Antibody variants against a molybdate transport regulator

The target is a molybdate transport system regulatory protein from Alphaproteobacteria, possibly a single domain of it.

Target sequence: MIGPGKAELLERIDRCGSIAAAGREMRMSYKRAWQLIGTLNSMFRDPVVDSTRGGPGGGGAALTETGKKVLELYRAFEADAAQAGAARLDTMRAMLVDIPEGK

The site centres on a glycine-rich loop, T52 to G60, and its flanking strands. Around it lie Y30, K31, W34 and N41 on one helix, D14, R15 and R24 on others, and a loop from F44 to P47.

The binder is an antibody Fv, starting from: VH: EVQLVESGGGVVQPGGSLRLSCVASGFTLSRYGINWVRQAPGKGLEWVAFVSHVRGKKYYAESVRGRFTISRDDSKNTVFLQMDSLRPEDTAIYYCAKLYSIISGRSSEDTIPHWGQGTLVTVSS VL: QSALTQPASVSGSPGQSITISCTGTTSDLNDDSFVSWYQQHPGKAPKAIIFDDDKRASGISNRFSGSKFGNTASLTISGLQAEDEADYYCAAYGSSDTYLFGGGTKVTVL

Computed backbone of the complex, before any changes:
């Protein structure tokens, strides 16, 4: 299952067009970003990122159609979970101790 | 069969301009970034410029920044190098190259690096 | 002019192993960089032999191996053969806005 970190990486790749730029925005090393993309591409029947090496800025990267769908589904799941849990989270917030500003 | 073929080289005076072309065949250029790399006579390889397949992002060596412009036309499967304000030190064989392999899920031909055969640019009076 | 330092020449006899070094500054070649190696015979275009530090390009003999430690990458050619006589270039790339070549090493087979 992908998590918020991998979903954020996909989002930033989609916006930036490169793994290197996406990694910098997340304060993640270039090689760690590549490792996460390799994991993501192995998790699904089709790759989620098309990428190149051998160019500046990490070459170039784009989400595949599968990658776009995976990201769409994950963000929809997050929204659904947040909505379904809202009343329970509100109840829990009411149970928290008050913390005065400036403590 | 994957091929990259450069053209547009020639002899030009200092301060002149040339436009190089790199035509790809046997694969669709729109999914790949392309480098220009040059080699002065008897010298080593020097990276010149790169254009990404993603939104056409462009990168230049400091020695050519402001004088050279890389571009791509994916409908013609072609990358260009516009060279302006040419200097004698720009004299070289210019190669275009697909210099990398791509992570899994692509055909093996997509991961094979290729260099063109090069085109000679001579800048002399 | 090159950001990466290679020896100008290396020689060996047939059957021997030779190693070509490629060293950069921390900003030019580090653990977060990828290194490729290219072979160029006289009058020919360069050909990729190693990419991503230690991976052989398609069709390249397992006599060629690459490694990287710290700020230095190495290309090793084992079982040296006459056709290995060529110029060899390292290149470093990664998150930076540049692509860097070494100065080249002429390999001579004695």
């Amino acid at each position: 299952m992908i998590g918020p970190g991998k979903a954020e990486l996909l989002e930033r790749i989609d916006r930036c067009g490169s793994i290197a730029a996406a990694g910098r925005e997340m304060r993640m090393s270039y090689k760690r970003a590549w490792q996460l993309i390799g994991t993501l591409n192995s998790m699904f029947r089709d790759p989620v990122v098309d990428s190149t090496r051998g160019g500046p800025g990490g070459g170039g990267a784009a989400l595949t159609e599968t990658g776009k769908k995976v990201l769409e589904l994950y963000r929809a799941f997050e929204a659904d979970a947040a909505q379904a849990g809202a009343a329970r989270l509100d109840t829990m917030r009411a149970m928290l101790v008050d913390i005065p500003e400036g403590k | 069969e994957v091929q990259l073929v450069e053209s547009g080289g020639g002899v030009v005076q200092p301060g002149g301009s040339l436009r190089l072309s790199c035509v790809a065949s046997g694969f669709t250029l729109s999914r790949y970034g392309i480098n220009w790399v040059r080699q002065a006579p008897g010298k080593g390889l020097e990276w010149v410029a790169f254009v990404s397949h993603v939104r056409g992002k462009k990168y230049y060596a400091e020695s050519v920044r402001g004088r050279f412009t890389i571009s791509r036309d994916d409908s013609k499967n072609t990358v260009f190098l516009q060279m302006d304000s040419l200097r004698p030190e720009d004299t070289a064989i210019y190669y275009c190259a697909k210099l990398y392999s791509i992570i899994s899920g692509r055909s093996s031909e997509d991961t094979i690096p290729h260099w063109g055969q090069g085109t000679l640019v001579t800048v002399s009076s | 002019q090159s950001a990466l330092t290679q020896p100008a020449s290396v020689s060996g006899s047939p059957g021997q192993s030779i190693t070509i070094s490629c060293t950069g500054t921390t900003s030019d070649l580090n653990d977060d960089s990828f290194v490729s190696w290219y072979q160029q015979h006289p009058g020919k275009a360069p050909k990729a032999i190693i990419f991503d530090d230690d991976k052989r390009a398609s069709g390249i003999s397992n006599r060629f191996s690459g490694s990287k430690f710290g700020n230095t990458a190495s290309l090793t050619i084992s079982g040296l053969q006459a056709e290995d006589e060529a110029d060899y270039y390292c290149a470093a790339y990664g998150s930076s806005d540049t692509y860097l070549f070494g100065g080249g090493t002429k390999v001579t087979v004695l």

Heavy-chain residues carry the prefix H:, light-chain residues L:, and target residues none. Numbering is sequential along each chain rather than by an antibody scheme. All structures and binding effects here are computed, not measured. Each variant is built on and compared with the reference, the best design so far.

1. L:D53F/L:D97S removes two negative charges. L:D53 in CDR-L2 forms a salt bridge with K31, while L:D97 in CDR-L3 only grazes P56 and G57. Predicted binding is reduced, and the variant cannot be placed reliably on the target. Losing the charge partner of K31 may contribute, but the two changes are not tested apart.

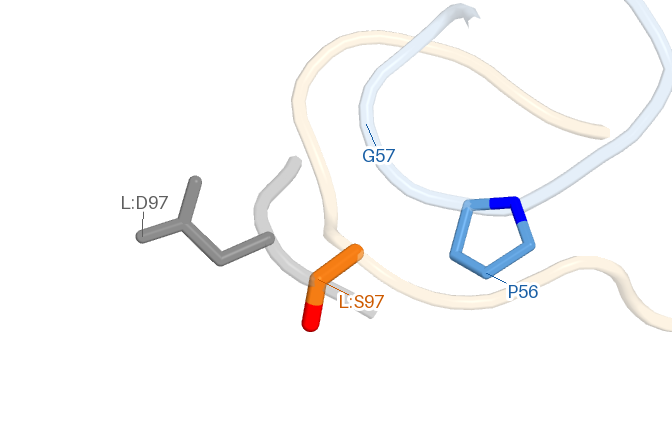
L:D97S near target P56 and G57, with the old side chain gray, the new one orange and target residues blue. Throughout, dashed lines are the polar contacts of just the one model drawn; the description keeps to bonds found in a majority of the models.

2. H:Y100F/L:S33Y/L:F34I alters CDR-H3 and CDR-L1. H:Y100 lies along T52, R53 and G54, L:S33 hydrogen-bonds to K31 through its backbone, and L:F34 touches Y30, K31, W34 and R53. The result is a predicted loss, with no dependable binding geometry. A missing hydroxyl and two reshaped neighbouring side chains are all possible causes.

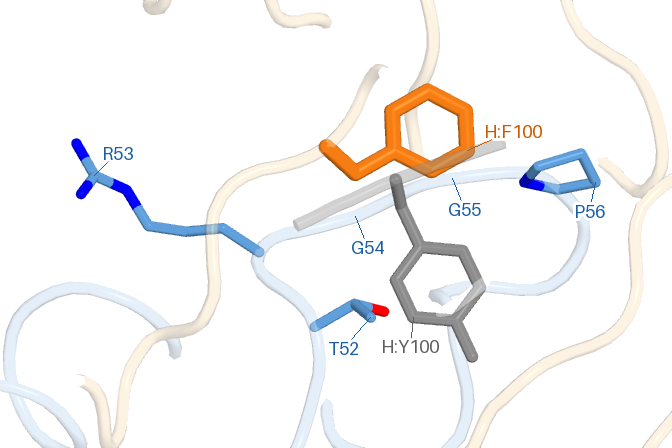
H:Y100F beside the target loop from T52 to P56.

3. H:F50N replaces a CDR-H2 ring that rests against G55, P56 and G59. The variant underperforms in silico, and its position is uncertain. Glycine and proline offer exposed backbone and a nonpolar ring, which a small polar amide probably covers less well in this arrangement.

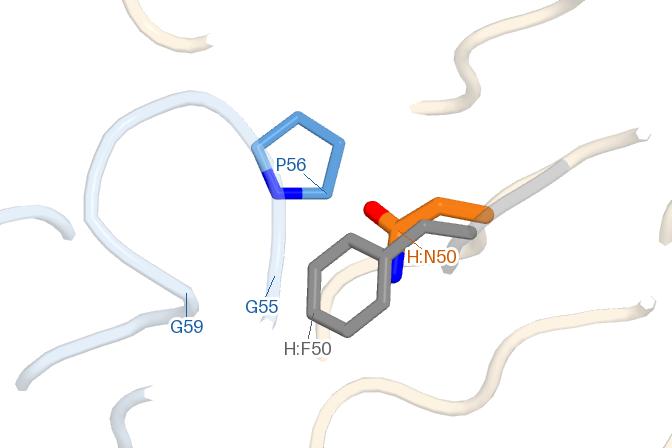
H:F50N laid onto the reference pose, with G55, P56 and G59.

4. H:I103F/L:D31E/L:S95Y enlarges three residues. H:I103 touches W34, the L:D31 backbone bonds to K31, and L:S95 contacts Y30 and makes a backbone hydrogen bond to R24. The combination is expected to hurt, and no trustworthy complex emerges. Crowding is plausible, though it cannot be traced to one position.

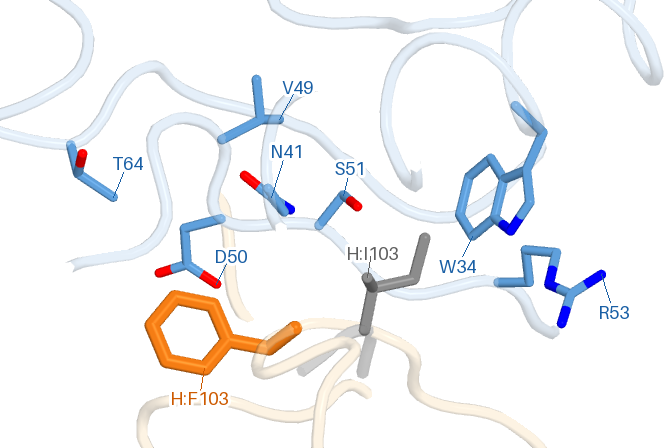
H:I103F among target residues including W34, D50, S51 and R53.

5. L:D32Y changes a CDR-L1 aspartate that sits against S29 and Y30 and hydrogen-bonds to the backbone of Y30 and K31. Predicted binding falls, leaving the docking unresolved. A short carboxylate is well suited to the free backbone NH groups at the start of a helix, and tyrosine probably cannot reproduce that cap.

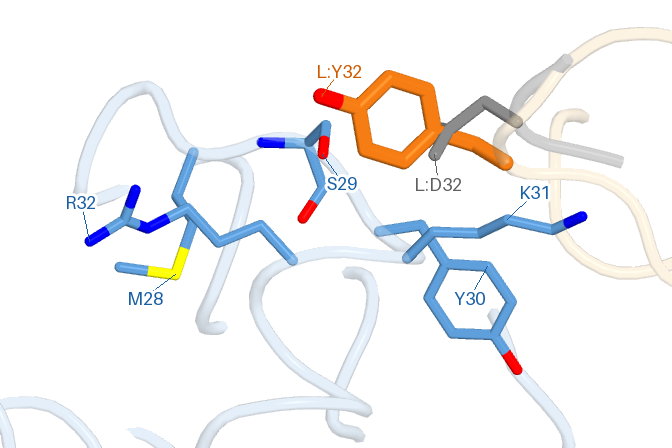
L:D32Y laid onto the reference pose, beside target M28 to R32.

6. L:F34L swaps the ring touching Y30, K31, W34 and R53 for a branched aliphatic group. This gives a predicted loss and no reliable placement. Leucine seems to fit this spot less well, so hydrophobicity alone is apparently insufficient.

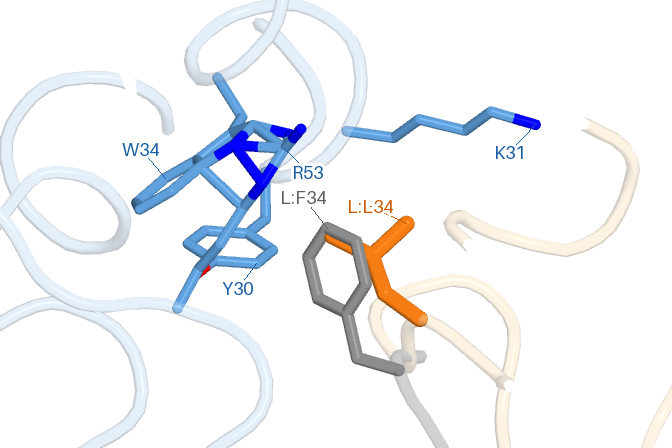
L:F34L with Y30, K31, W34 and R53.

7. H:S52I/L:D31Q changes a CDR-H2 serine that brushes G59 and G60, and the aspartate whose backbone bonds to K31. The pair underperforms in silico, without a convincing bound arrangement. Isoleucine may crowd the glycine loop, or the lost negative charge near K31 may matter.

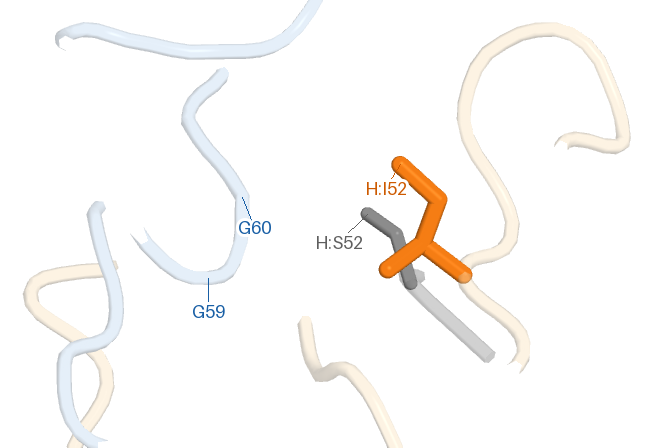
H:S52I laid onto the reference pose, near G59 and G60.

8. H:R106G removes a CDR-H3 side chain that has no consistent contact with the target. Predicted binding is reduced, and the complex is poorly defined. The reference contacts do not explain this, although glycine could loosen the CDR.

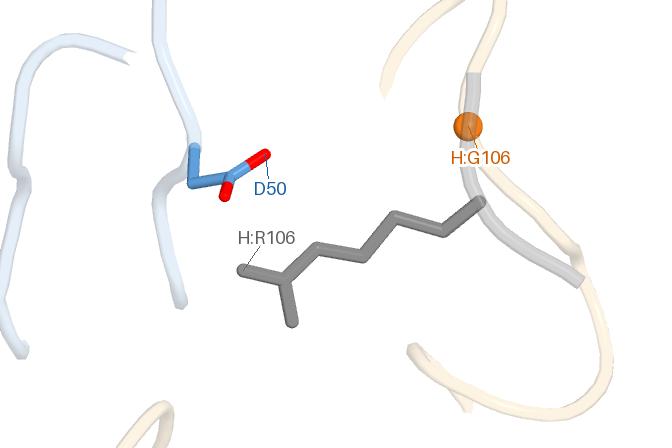
H:R106G laid onto the reference pose, with D50.

9. H:H53N/H:V54Q/L:D52Y changes both chains. H:H53 touches G60, H:V54 touches G17, G60 and A61, and L:D52 lies against R53 in a salt bridge. A predicted loss follows, again without a settled geometry. The variant gives up both a charge pair and a compact nonpolar side chain, and either could be responsible.

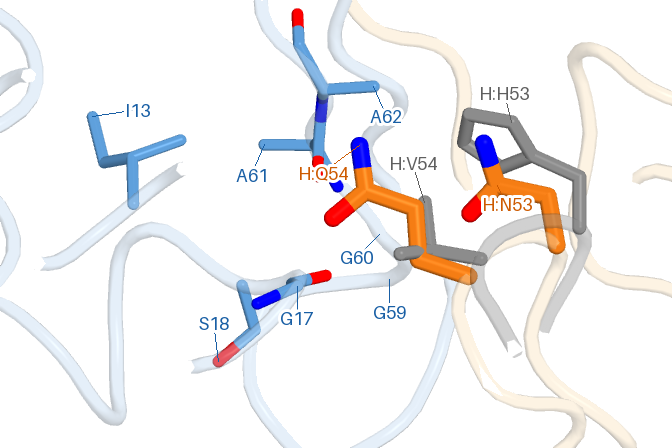
H:V54Q/H:H53N laid onto the reference pose, near residues including G17, G60 and A61.

10. H:F50P/H:S101G replaces the ring over G55, P56 and G59, along with a CDR-H3 serine that skims R53. Predicted binding is essentially unchanged, and the starting design remains the reference. The binder shifts: H:P50 meets T52, H:G101 has no lasting contact, H:W47 reaches G54, and H:R31 trades its D50 salt bridge for P47 and the R45 backbone. The H:N35 bond to G54 and the H:H53 contact with G60 disappear. Gains and losses seem to cancel, so the ring is dispensable in this altered pose.

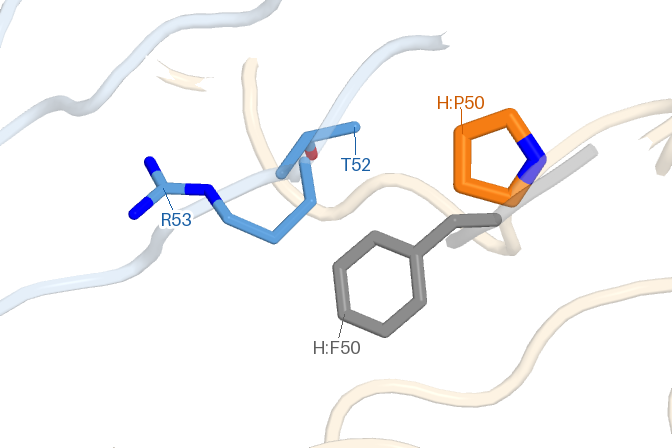
H:F50P with T52 and R53, the old binder laid onto the new pose.

11. L:S96G trims a CDR-L3 residue joined to G57 by a backbone-to-backbone hydrogen bond. The change is about neutral in silico and is not kept. Glycine makes the same bond, which suggests that the serine side chain adds little.

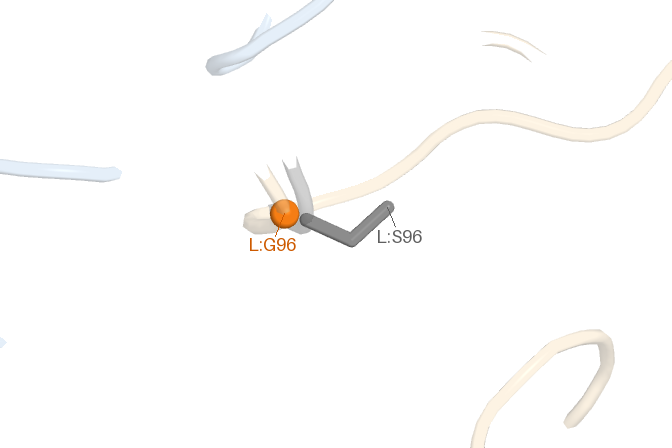
L:S96G, with no target residue close enough to draw.

12. H:S104A removes the hydroxyl from a CDR-H3 residue in marginal contact with N41. Predicted binding is improved, and this variant becomes the reference. H:A104 nestles against W34 and I37, and its backbone hydrogen-bonds to N41. H:L99 also gains contacts with T52, R53 and G55. A methyl group probably suits this nonpolar helix face better than a hydroxyl does, helping the whole CDR to seat.

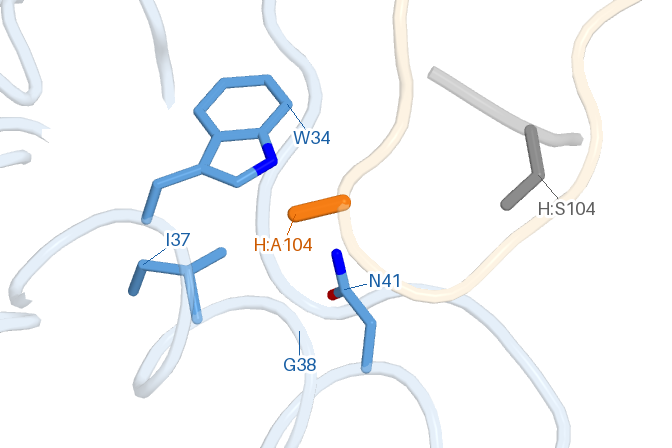
H:S104A with W34, I37, G38 and N41, the old binder laid onto the new pose.

13. H:R106K/L:F34L/L:Y93L changes three interface residues. In the new reference, H:R106 hydrogen-bonds to the backbone of N41, F44 and R45 and lies against N41 and P47. L:F34 touches Y30, K31 and R53, and L:Y93 in CDR-L3 touches R53 and G54. The predicted loss is large, and no credible complex forms. Lysine keeps the charge but lacks arginine's spread of donors. However, L:F34L was already unfavourable alone, and a second ring is also gone.

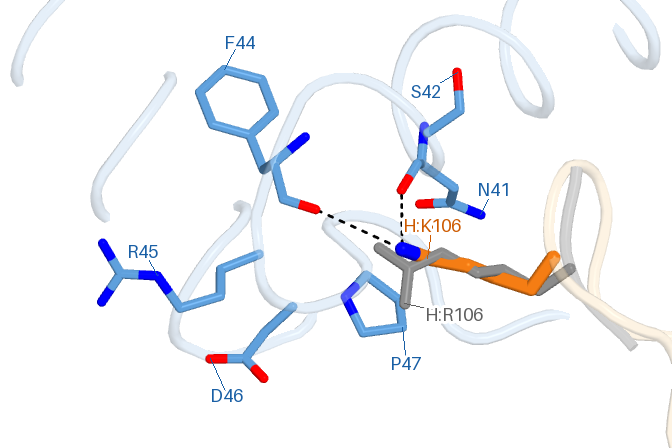
H:R106K beside N41, S42 and the F44 to P47 loop.

14. H:R106Y changes only the arginine that bonds to N41, F44 and R45. Predicted binding is sharply reduced. Tyrosine still touches N41 and P47 and bonds to the N41 backbone, but the bonds to F44 and R45 are lost. Elsewhere H:I103 leaves D50, while H:S52 gains a bond to the G59 backbone. One hydroxyl likely cannot replace a guanidinium group that serves several carbonyls at once.

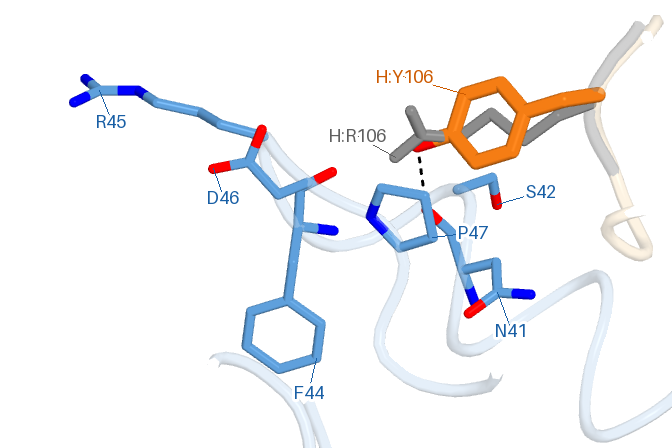
H:R106Y beside N41, S42 and the F44 to P47 loop.

15. H:L99V/H:I102Y/L:Y93F changes residues around R53. H:L99 contacts T52 to G55 and G59, and L:Y93 contacts R53 and G54. H:I102 touches W34 and R53 and hydrogen-bonds to S51 through its backbone. The variant outperforms in silico and becomes the reference. H:V99 retains T52 to G54, H:Y102 keeps the same partners, and L:F93 adds G58. A ring at H:102 may complement the flat tryptophan and arginine groups, but no single change can be credited.

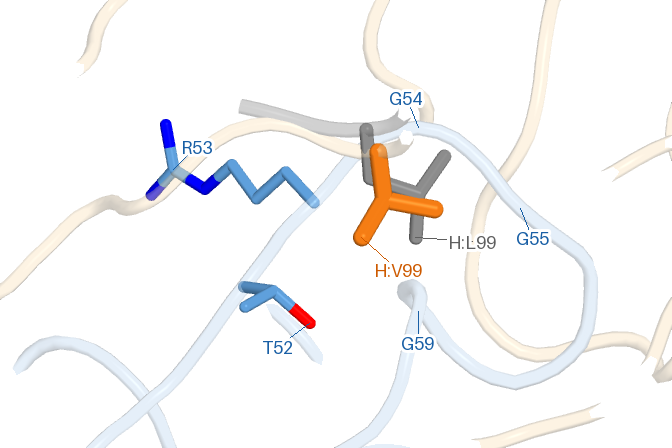
H:L99V with T52, R53, G54, G55 and G59.

16. L:S33L/L:F34P alters adjacent CDR-L1 residues. The L:S33 backbone bonds to K31, and L:F34 touches Y30, K31 and R53. The result is a predicted gain, and both changes join the reference. Both new residues contact Y30, and L:P34 retains R53. L:F93 reaches Y30 and G57, and H:I103 reaches S51, while contacts from H:Y32 to T52, H:Y100 to G54 and L:D52 to R53 recede. Proline may shape the CDR around Y30 in a way that leucine or isoleucine at L:34 did not, though its effect is inseparable from L:S33L.

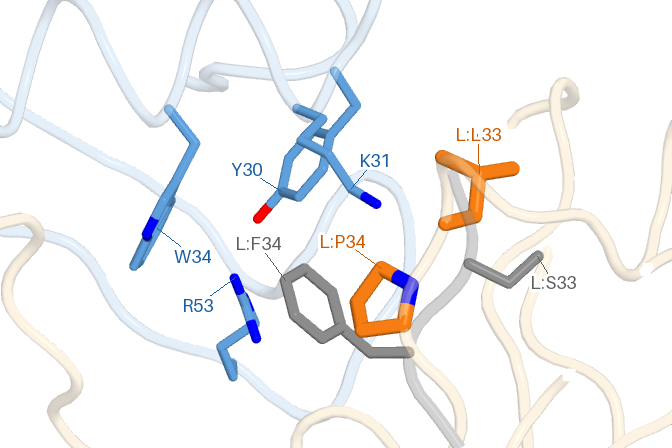
L:F34P/L:S33L with Y30, K31, W34 and R53.

17. H:F50M/H:Y102D replaces two rings. H:F50 covers P56 and G59, while H:Y102 touches W34 and R53 and bonds to S51 through its backbone. The pair is expected to hurt badly, and the binder's placement becomes unreliable. Aspartate probably suits the W34 surface poorly despite the nearby R53, but methionine may share the blame.

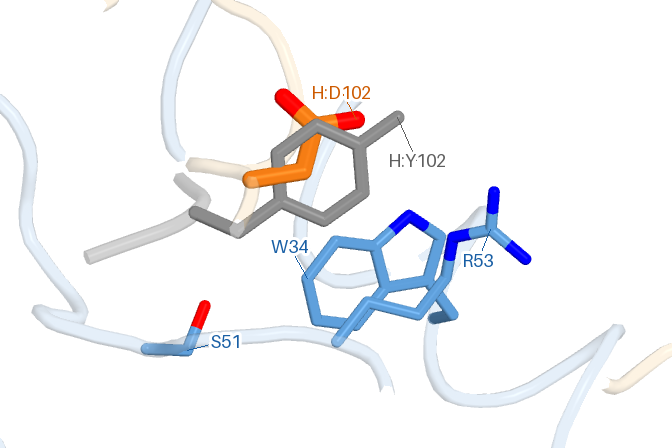
H:Y102D with W34, S51 and R53.

18. H:Y100L/H:A104Y changes two CDR-H3 residues. H:Y100 rests against R53 and shares a backbone hydrogen bond with it, and H:A104 sits at W34 and I37 while bonding to N41. The variant underperforms heavily in silico. Both hydrogen bonds survive, but H:L100 loses the side-chain contact with R53, and H:Y104 exchanges I37 for G38. H:I103 leaves D50 and S51, and H:V99 leaves G54, although L:D52 regains close contact with R53. Bulk at H:104, the missing ring at H:100, or both may unseat the CDR.

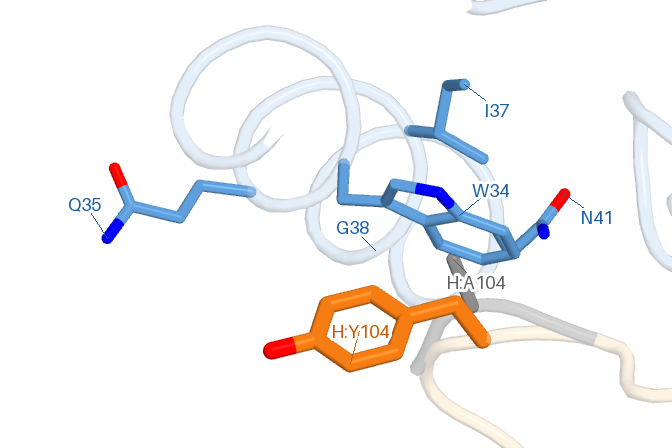
H:A104Y with W34, Q35, I37, G38 and N41.

The best design overall is variant 16, carrying H:L99V/H:I102Y/H:S104A/L:S33L/L:F34P/L:Y93F. Its predicted binding is far better than that of the starting design, and its interface is modelled with confidence.

Final sequence: VH: EVQLVESGGGVVQPGGSLRLSCVASGFTLSRYGINWVRQAPGKGLEWVAFVSHVRGKKYYAESVRGRFTISRDDSKNTVFLQMDSLRPEDTAIYYCAKVYSYIAGRSSEDTIPHWGQGTLVTVSS VL: QSALTQPASVSGSPGQSITISCTGTTSDLNDDLPVSWYQQHPGKAPKAIIFDDDKRASGISNRFSGSKFGNTASLTISGLQAEDEADYYCAAFGSSDTYLFGGGTKVTVL

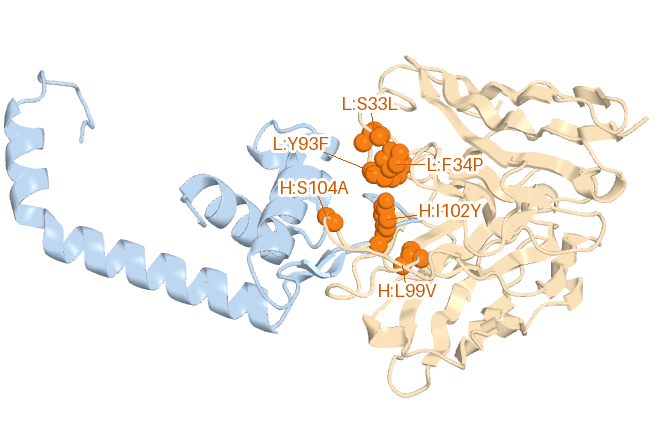
The whole final complex, with the target pale blue, the binder pale orange and side chains that differ from the start as orange spheres.

For this target, the predictions favour a closely seated CDR-H3. The clearest evidence supports a small nonpolar residue at H:104 against W34 and I37, and arginine at H:106 to bond with the backbone of N41, F44 and R45. The best design also has tyrosines at H:100 and H:102 beside R53, with backbone bonds to R53 and S51, though neither ring is tested alone.

On the light chain, the predictions favour aspartate at L:32 for the Y30 and K31 backbone, and nonpolar cover for Y30 from L:L33 and L:P34 together, joined by L:F93. L:D52 and L:D97 pair with R53 and R24 in the final model. The glycine-rich loop lies against H:W47, H:F50, H:Y59 and L:Y99, while L:96 tolerates glycine.

The single changes to avoid, by these predictions, are asparagine at H:50, glycine or tyrosine at H:106, tyrosine at L:32 and leucine at L:34. Bulk at H:104 and an acid at H:102 are also suspect, but only from combined changes.